Q: The target is a DUF3617 family protein from Sphingomonadaceae.

Target sequence: MTGLIASTAFLLLVAAPAQWEPPEEVLQVRINGKGDWAVRCAFQDSRGKAVIKEARPGTDRLHLNRPASGTCTYRAAPDRPMTIRLKSALYRCSLPGPEPKTCQQTFPAGTWGQFQIQSRD

Starting nanobody: QVQLQESGGGLVQPGSSLRLSCAASGFNFDVNIMHWVRQAPGKGPEWVSSILWDSGYSNYATSVKGRFSISRDNPSKTLYLQMNSLRPEDSAVYYCAANAGSGPSNSLSALGYRGQGTQVTVSS

Modelled complex:
Amino acid sequence: MTGLIASTAFLLLVAAPAQWEPPEEVLQVRINGKGDWAVRCAFQDSRGKAVIKEARPGTDRLHLNRPASGTCTYRAAPDRPMTIRLKSALYRCSLPGPEPKTCQQTFPAGTWGQFQIQSRD
Amino acid sequence: QVQLQESGGGLVQPGSSLRLSCAASGFNFDVNIMHWVRQAPGKGPEWVSSILWDSGYSNYATSVKGRFSISRDNPSKTLYLQMNSLRPEDSAVYYCAANAGSGPSNSLSALGYRGQGTQVTVSS
């Protein structure tokens, strides 16, 4: 009987990863778009090495752990607009924002351009 | 540090072709929008062409569309401009440029870096 009780306690101890949250320094860039859009970013990590990340339909978020800075280039689909959004206490970007610590812009169909992400301090 | 080095300019006759090259280093060429800008004596800079990292997406100033072709080779970090049917009004210093700010691809305000330029002179 005692071995089964210990097995139950082991199962409870193994379930902990769901409570873990990523650190504040995780940067997320979200894209809301339809059609053939793309966003490609080059981020410098803490060692100065470039890390390339790309979002496309089906993978509409970019996650970075502690980037120092980033350059993102986007294209909207030929016939559909796209919205790029970033909200962060730790990062600013060169896109405008509707509220503090938020970068958000909707780009017309068939347009492309570039924006910057920088650490606030 | 960002370095952009243009080459391939020269003195040619009207109707000739030239191919400009730009060697790039010190930034993430593979994600950057790349541009050609030209400046004639006594005039402000004029945007010529831009190309996205995805080479299927490029655009041109109306004055060069159909005659000029922009391309890039990301592995060698090199930008090109094929200039055909050259006219005297194409005479300028041609600069390769990379974005540093935000904005649409055809906006001069989005340009942040450029090289020293290569002279193209089209003259009889």
């Amino acid at each position: 009987m005692t071995g089964l009780i210990a097995s139950t306690a082991f199962l409870l101890l193994v379930a902990a990863p769901a409570q873990w949250e990523p650190p504040e320094e995780v940067l997320q860039v979200r894209i809301n778009g339809k059609g053939d859009w793309a966003v490609r970013c080059a981020f410098q990590d803490s060692r100065g090495k470039a890390v390339i990340k790309e979002a496309r339909p089906g993978t509409d978020r970019l996650h970075l752990n502690r980037p120092a800075s980033g350059t993102c280039t986007y294209r909207a689909a030929p016939d559909r607009p796209m919205t790029i959004r970033l909200k962060s206490a730790l990062y600013r970007c060169s896109l405008p924002g509707p509220e503090p610590k938020t970068c958000q812009q909707t780009f017309p169909a068939g347009t492309w351009g570039q924006f910057q992400i920088q650490s606030r301090d | 540090q960002v370095q952009l080095q243009e080459s391939g300019g020269g003195l040619v006759q009207p109707g000739s072709s030239l191919r400009l090259s730009c060697a790039a280093s010190g930034f993430n060429f593979d994600v950057n929008i790349m541009h050609w800008v030209r400046q004639a004596p006594g005039k402000g800079p004029e945007w010529v062409s831009s190309i996205l990292w995805d080479s299927g997406y490029s655009n041109y100033a109306t004055s060069v569309k159909g005659r000029f072709s922009i391309s890039r080779d990301n592995p060698s970090k090199t930008l090109y401009l094929q200039m055909n049917s050259l006219r005297p009004e194409d005479s300028a210093v041609y600069y390769c440029a990379a974005n540093a700010g935000s904005g649409p691809s055809n906006s001069l305000s989005a340009l942040g870096y450029r090289g020293q330029g290569t002279q193209v002179t089209v003259s009889s």

A: All structures and changes in binding described here are computed, not measured.

Q: What does the first step, L52N in CDR2, do?

A: It is predicted to diminish binding. The binder's Leu52 rests against target Arg75 and Trp112, whereas asparagine reaches only the tryptophan. A backbone hydrogen bond from binder Ala100 to target Gln116 also disappears. A nonpolar side chain probably fits better between the ring and the arginine's hydrocarbon stem. The starting design remains the incumbent, the best so far.

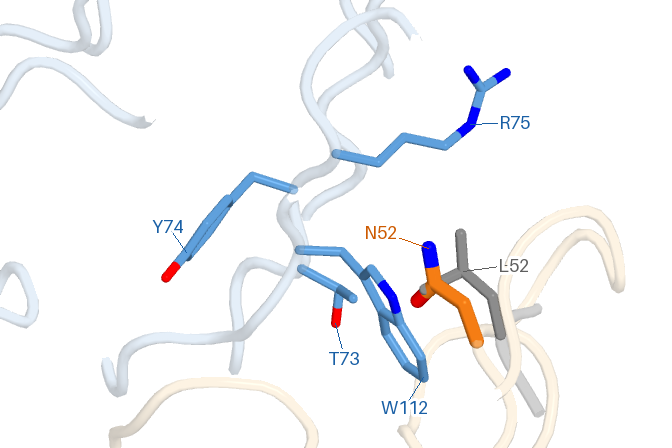
L52N, with the old side chain in gray, the new one in orange and target residues including Arg75 and Trp112 in blue. Only one of the repeated predictions is pictured each time, with dashes for its possible hydrogen bonds; the discussion ignores those that don't recur across predictions.

Q: How does V31A in CDR1 fare?

A: Predicted affinity decreases, so valine stays. Val31 touches target Arg40 and Ala42 while its backbone hydrogen-bonds to Thr73. Alanine could offer the same backbone, which suggests that the lost methyl groups matter, but the variant cannot be placed reliably on the target.

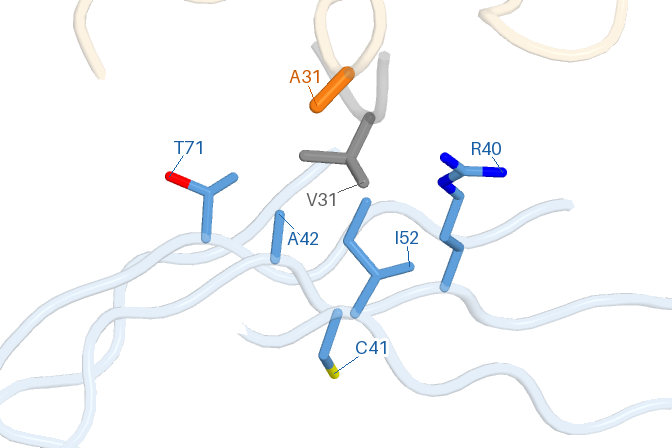
V31A beside target Arg40, Cys41, Ala42 and Ile52.

Q: What about W53K/S105F, in CDR2 and CDR3?

A: The calculation strongly disfavors the pair, and it is dropped. Binder Trp53 lies across target Ala38, Arg40 and Thr73, while binder Ser105 touches target Trp112 and shares a backbone hydrogen bond with it. No dependable complex emerges for the variant. Lysine may be repelled by Arg40, or phenylalanine may crowd Trp112; the effects cannot be separated.

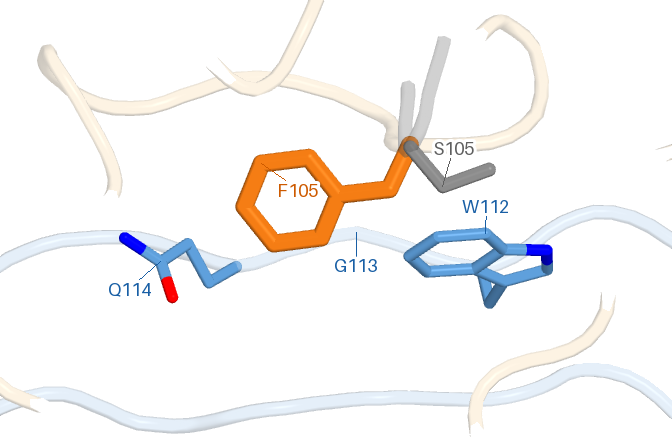
S105F near target Trp112, Gly113 and Gln114.

Q: And W53D on its own?

A: Predicted binding is far weaker, and tryptophan is retained. Aspartate might seem a natural partner for target Arg40, but the variant has no clear binding geometry. A short, charged group probably cannot replace the broad ring covering these target strands.

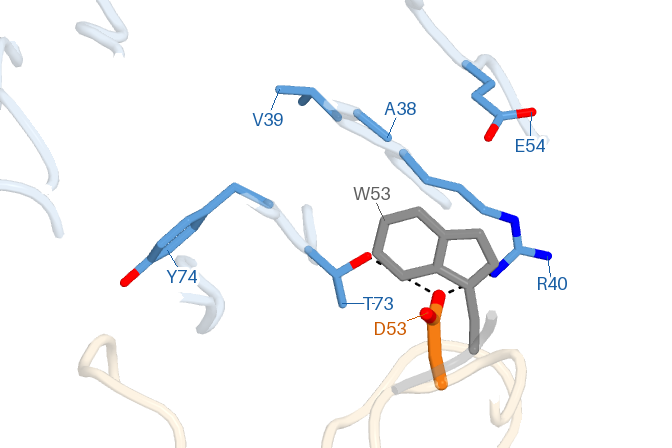
W53D with target Ala38, Arg40 and Thr73.

Q: What happens with D30E/I33W in CDR1?

A: This step is predicted to be very harmful and is discarded. Binder Asp30 only grazes target Arg40, whereas Ile33 nestles against the target's Thr73, Trp112 and Gly113. Tryptophan may be too large for that space, but without a trustworthy structure or separate mutations, the blame is uncertain.

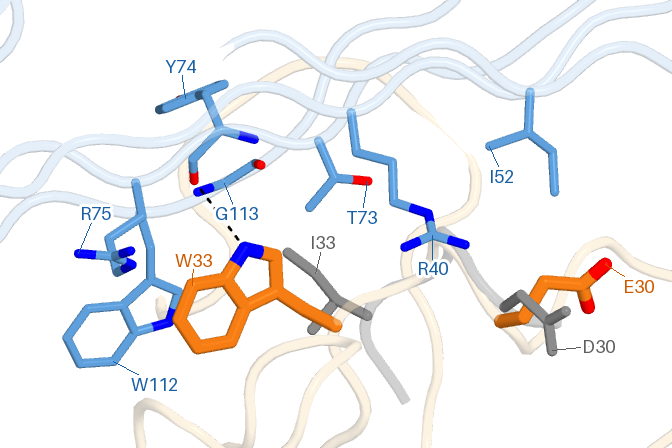
D30E/I33W amid target Arg40, Thr73, Trp112 and Gly113.

Q: What does N99Q in CDR3 do?

A: It is predicted to boost binding, and this design becomes the incumbent. Like asparagine, glutamine leans against target Gln114 and keeps a backbone hydrogen bond to it. Elsewhere, binder Ser102 loses its hydrogen bond to the backbone of target Ser94. The longer amide may fit more comfortably, but the contacts do not explain the gain.

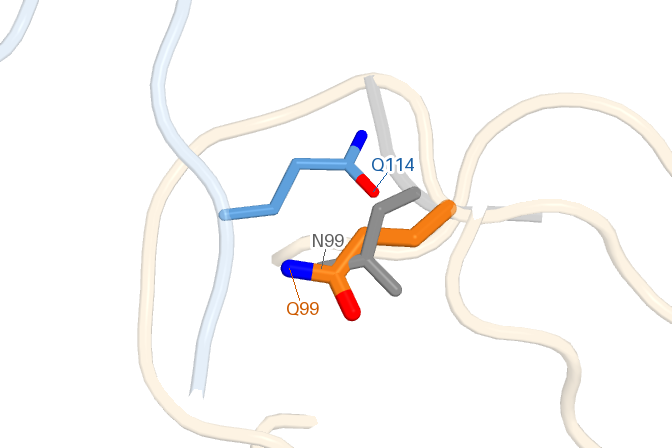
N99Q next to target Gln114.

Q: How does G56R/S105G, spanning CDR2 and CDR3, compare with that design?

A: Predicted affinity increases, and both mutations join N99Q in the incumbent. Binder Gly56 has no lasting contact, but its replacement forms a salt bridge with target Asp36 and lies against target Arg75, despite the nearby positive charges of that residue and the target's own Arg56. Gly105 gives up serine's packing against target Trp112 while keeping the backbone hydrogen bond.

The neighbors adjust too. Binder Trp53 reaches target Tyr74, and binder Tyr57 trades its hydrogen bond to target Arg75 for one to the backbone of Ala76, also meeting Gly110. Binder Asn59 and Ser102 lose touch with target Trp112 and Phe115, respectively. The new charge pair or glycine's flexibility could be responsible, so neither mutation takes sole credit.

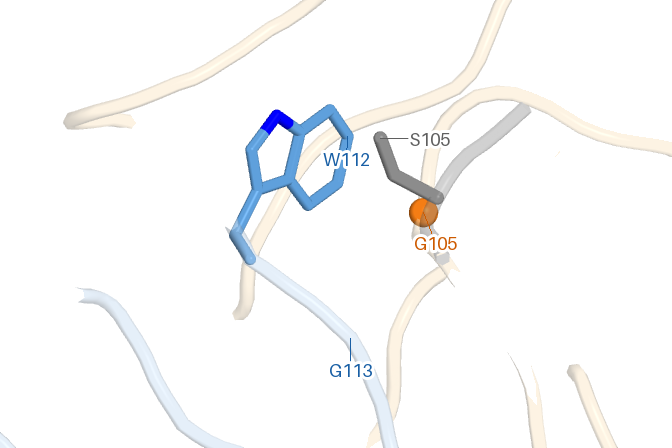
S105G alongside target Trp112 and Gly113.

Q: What comes of A100S/P104G in CDR3?

A: Predicted binding is essentially unchanged, so the incumbent stands. Position 100 keeps its backbone hydrogen bond to target Gln116, and position 104 still only brushes target Trp112 and Gly113. Binder Ser102 exchanges a hydrogen bond with target Ser94 for one with the backbone of Gln116 and regains contact with Phe115, perhaps an even trade.

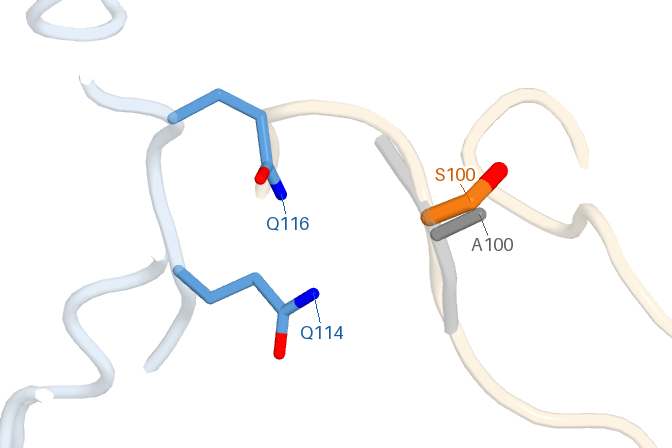
A100S near target Gln114 and Gln116.

Q: And S50R/S58R in CDR2?

A: The pair is predicted to be harmless, but brings no advantage and is not kept. Arg50 preserves serine's contact with target Trp112 and adds a hydrogen bond to its backbone, while position 58 stays at that residue's fringe. Binder Asn59 and Ser102 recover their contacts with target Trp112 and Phe115. The cost of confining a long, charged side chain may cancel these additions.

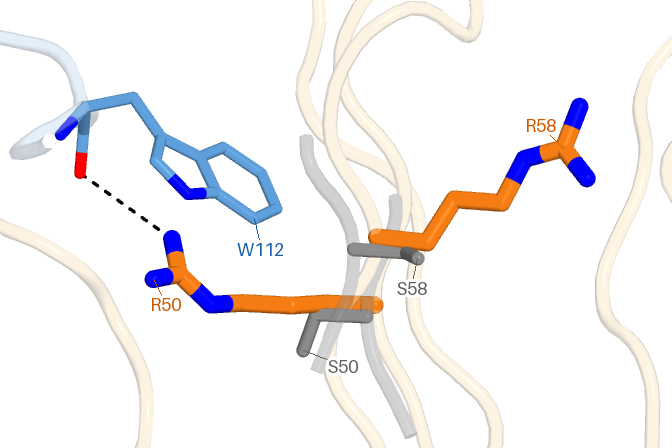
S50R/S58R around target Trp112.

Q: What about S58T alone?

A: The calculation shows no real preference, and serine remains. Either residue makes only glancing contact with target Trp112, so threonine's extra methyl group probably has little to rest against.

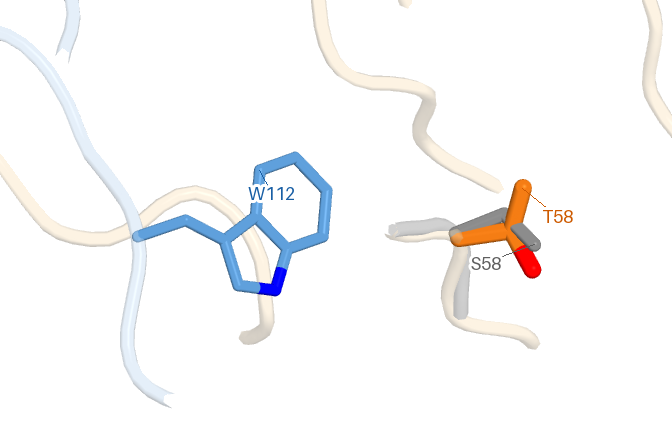
S58T and target Trp112.

Q: How does P104A in CDR3 turn out?

A: Predicted affinity holds steady, leaving the incumbent in place. Alanine, like proline, just skims target Trp112 and Gly113. Together with the earlier glycine variant, this suggests that the loop does not depend on proline's rigidity.

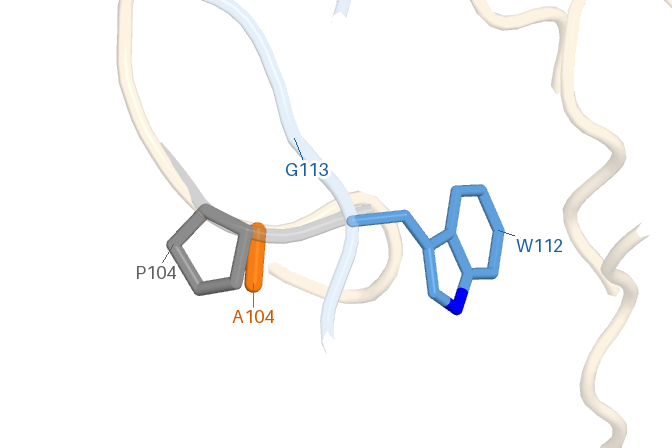
P104A by target Trp112 and Gly113.

Q: And A100G, in the same loop?

A: It is predicted to be neutral and is not carried forward. The hydrogen bond to target Gln116 survives. It uses the binder's backbone, which may be why alanine, serine and glycine are all accommodated.

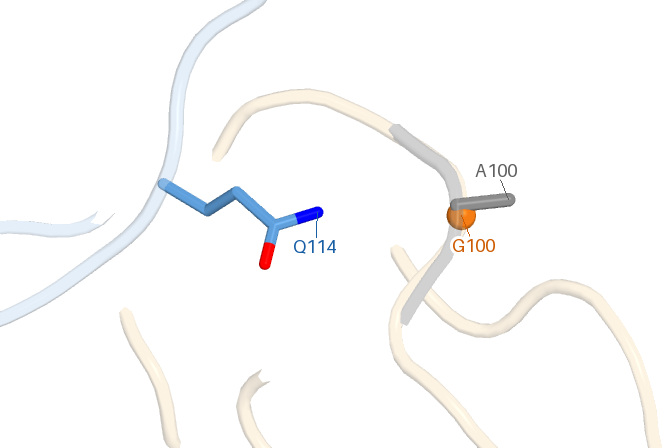
A100G close to target Gln114.

Q: What is the effect of W53Q in CDR2?

A: Predicted affinity decreases sharply, so the incumbent stays. Its Trp53 spans target Ala38, Val39, Arg40, Thr73 and Tyr74, while the glutamine variant finds no convincing fit. Since glutamine is uncharged, loss of the large aromatic surface looks a better common explanation than charge for the results at this position.

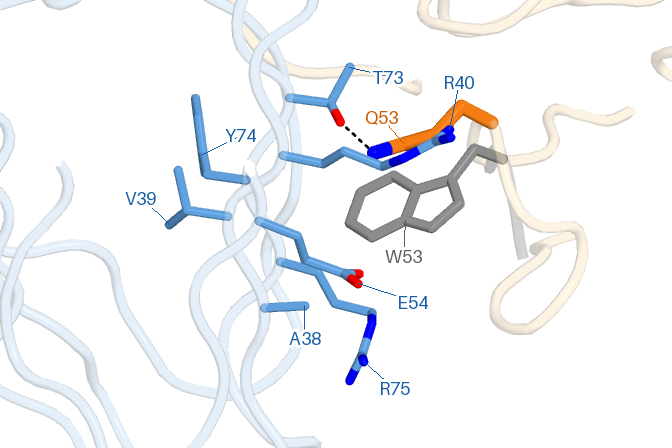
W53Q facing target Ala38, Val39, Arg40, Thr73 and Tyr74.

Q: What does S50Y, also in CDR2, do?

A: It is predicted to diminish binding greatly and is set aside. Binder Ser50 sits against target Trp112, and with tyrosine the arrangement of the complex becomes uncertain. Size alone is an unlikely cause, because arginine is tolerated here in S50R/S58R. A flexible chain may bend away where a rigid ring cannot.

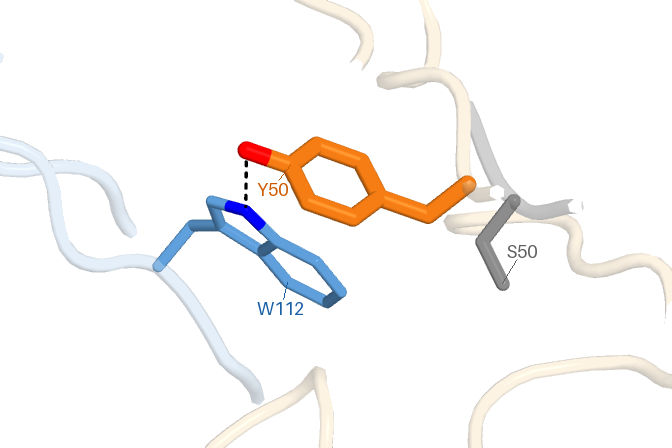
S50Y beside target Trp112.

Q: How about W53V/S102M, in CDR2 and CDR3?

A: This step is heavily disfavored by the calculation, and neither mutation is kept. It removes both the ring covering the target strands and the hydroxyl available to hydrogen-bond with target Ser94, leaving no reliable bound structure. Valine is hydrophobic but may be too small, though methionine could contribute to the loss.

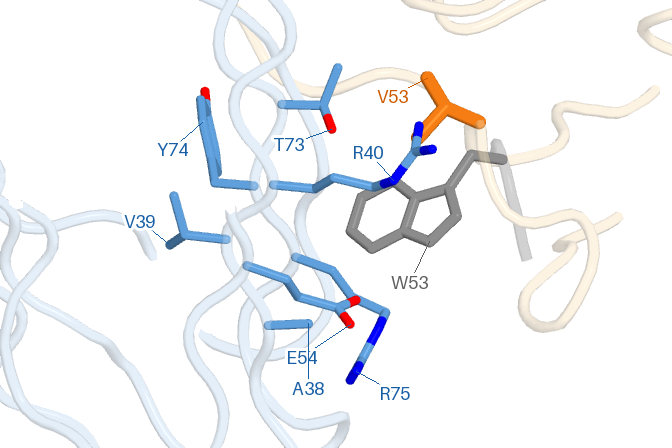
W53V opposite target Ala38, Arg40, Thr73 and Tyr74.

Q: And Q99N/G105S in CDR3?

A: Predicted binding is much weaker, so Gln99 and Gly105 stay. The restored starting residues keep the backbone hydrogen bonds to target Gln114 and Trp112. Ser105 even adds packing and another hydrogen bond with Trp112, and binder Ser102 touches target Phe115, but binder Ala100 loses its bond to target Gln116. The loop may sit less well as a whole. This variant differs from the start only by G56R, which suggests that the arginine alone does not account for the incumbent's advantage.

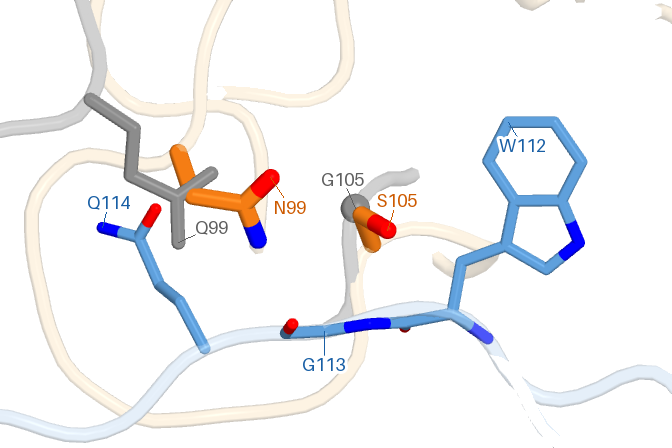
Q99N/G105S along target Trp112, Gly113 and Gln114.

Q: Which design is best overall?

A: The one carrying G56R/N99Q/S105G. Its predicted binding is far stronger than that of the starting nanobody, with moderate confidence in the modelled interface.

Final sequence: QVQLQESGGGLVQPGSSLRLSCAASGFNFDVNIMHWVRQAPGKGPEWVSSILWDSRYSNYATSVKGRFSISRDNPSKTLYLQMNSLRPEDSAVYYCAAQAGSGPGNSLSALGYRGQGTQVTVSS

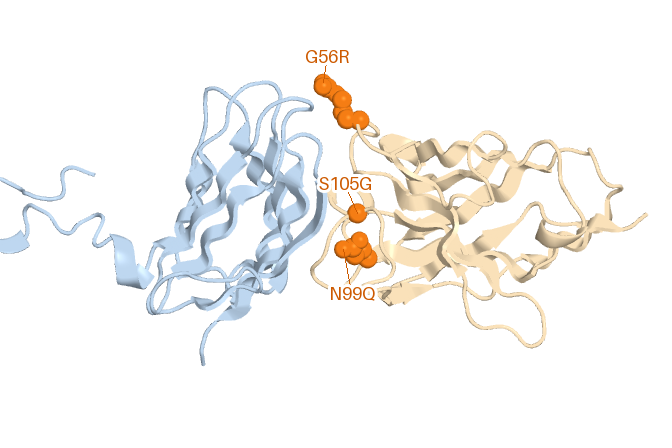
The whole final complex, with the target in pale blue, the binder in pale orange and the side chains changed by G56R/N99Q/S105G as orange spheres.

Q: What does this target want from a binder?

A: The predictions favor well-fitted hydrophobic side chains over its strands. The clearest case is binder Trp53, whose ring covers the patch around target Arg40 and Thr73. Binder Val31 and Leu52 support it, as Ile33 probably does. Around them, binder Asp54 and Arg56 form salt bridges with target Arg75 and Asp36, and binder Tyr57 lies against target Arg75 and Trp112, though their individual contributions are unresolved.

In CDR3, the predictions favor Gln99 together with Gly105, in a loop whose backbone hydrogen-bonds to target Trp112, Gln114 and Gln116 through positions 99, 100, 103 and 105. Binder positions 58, 100 and 104 tolerate the replacements tried, without predicted gain.

The changes to avoid are replacing Trp53, trimming Val31 to alanine, putting asparagine at 52 or tyrosine at 50 and, less certainly, adding bulky rings at 33 or 105. Extra contacts with target Trp112 do not by themselves mean stronger predicted binding.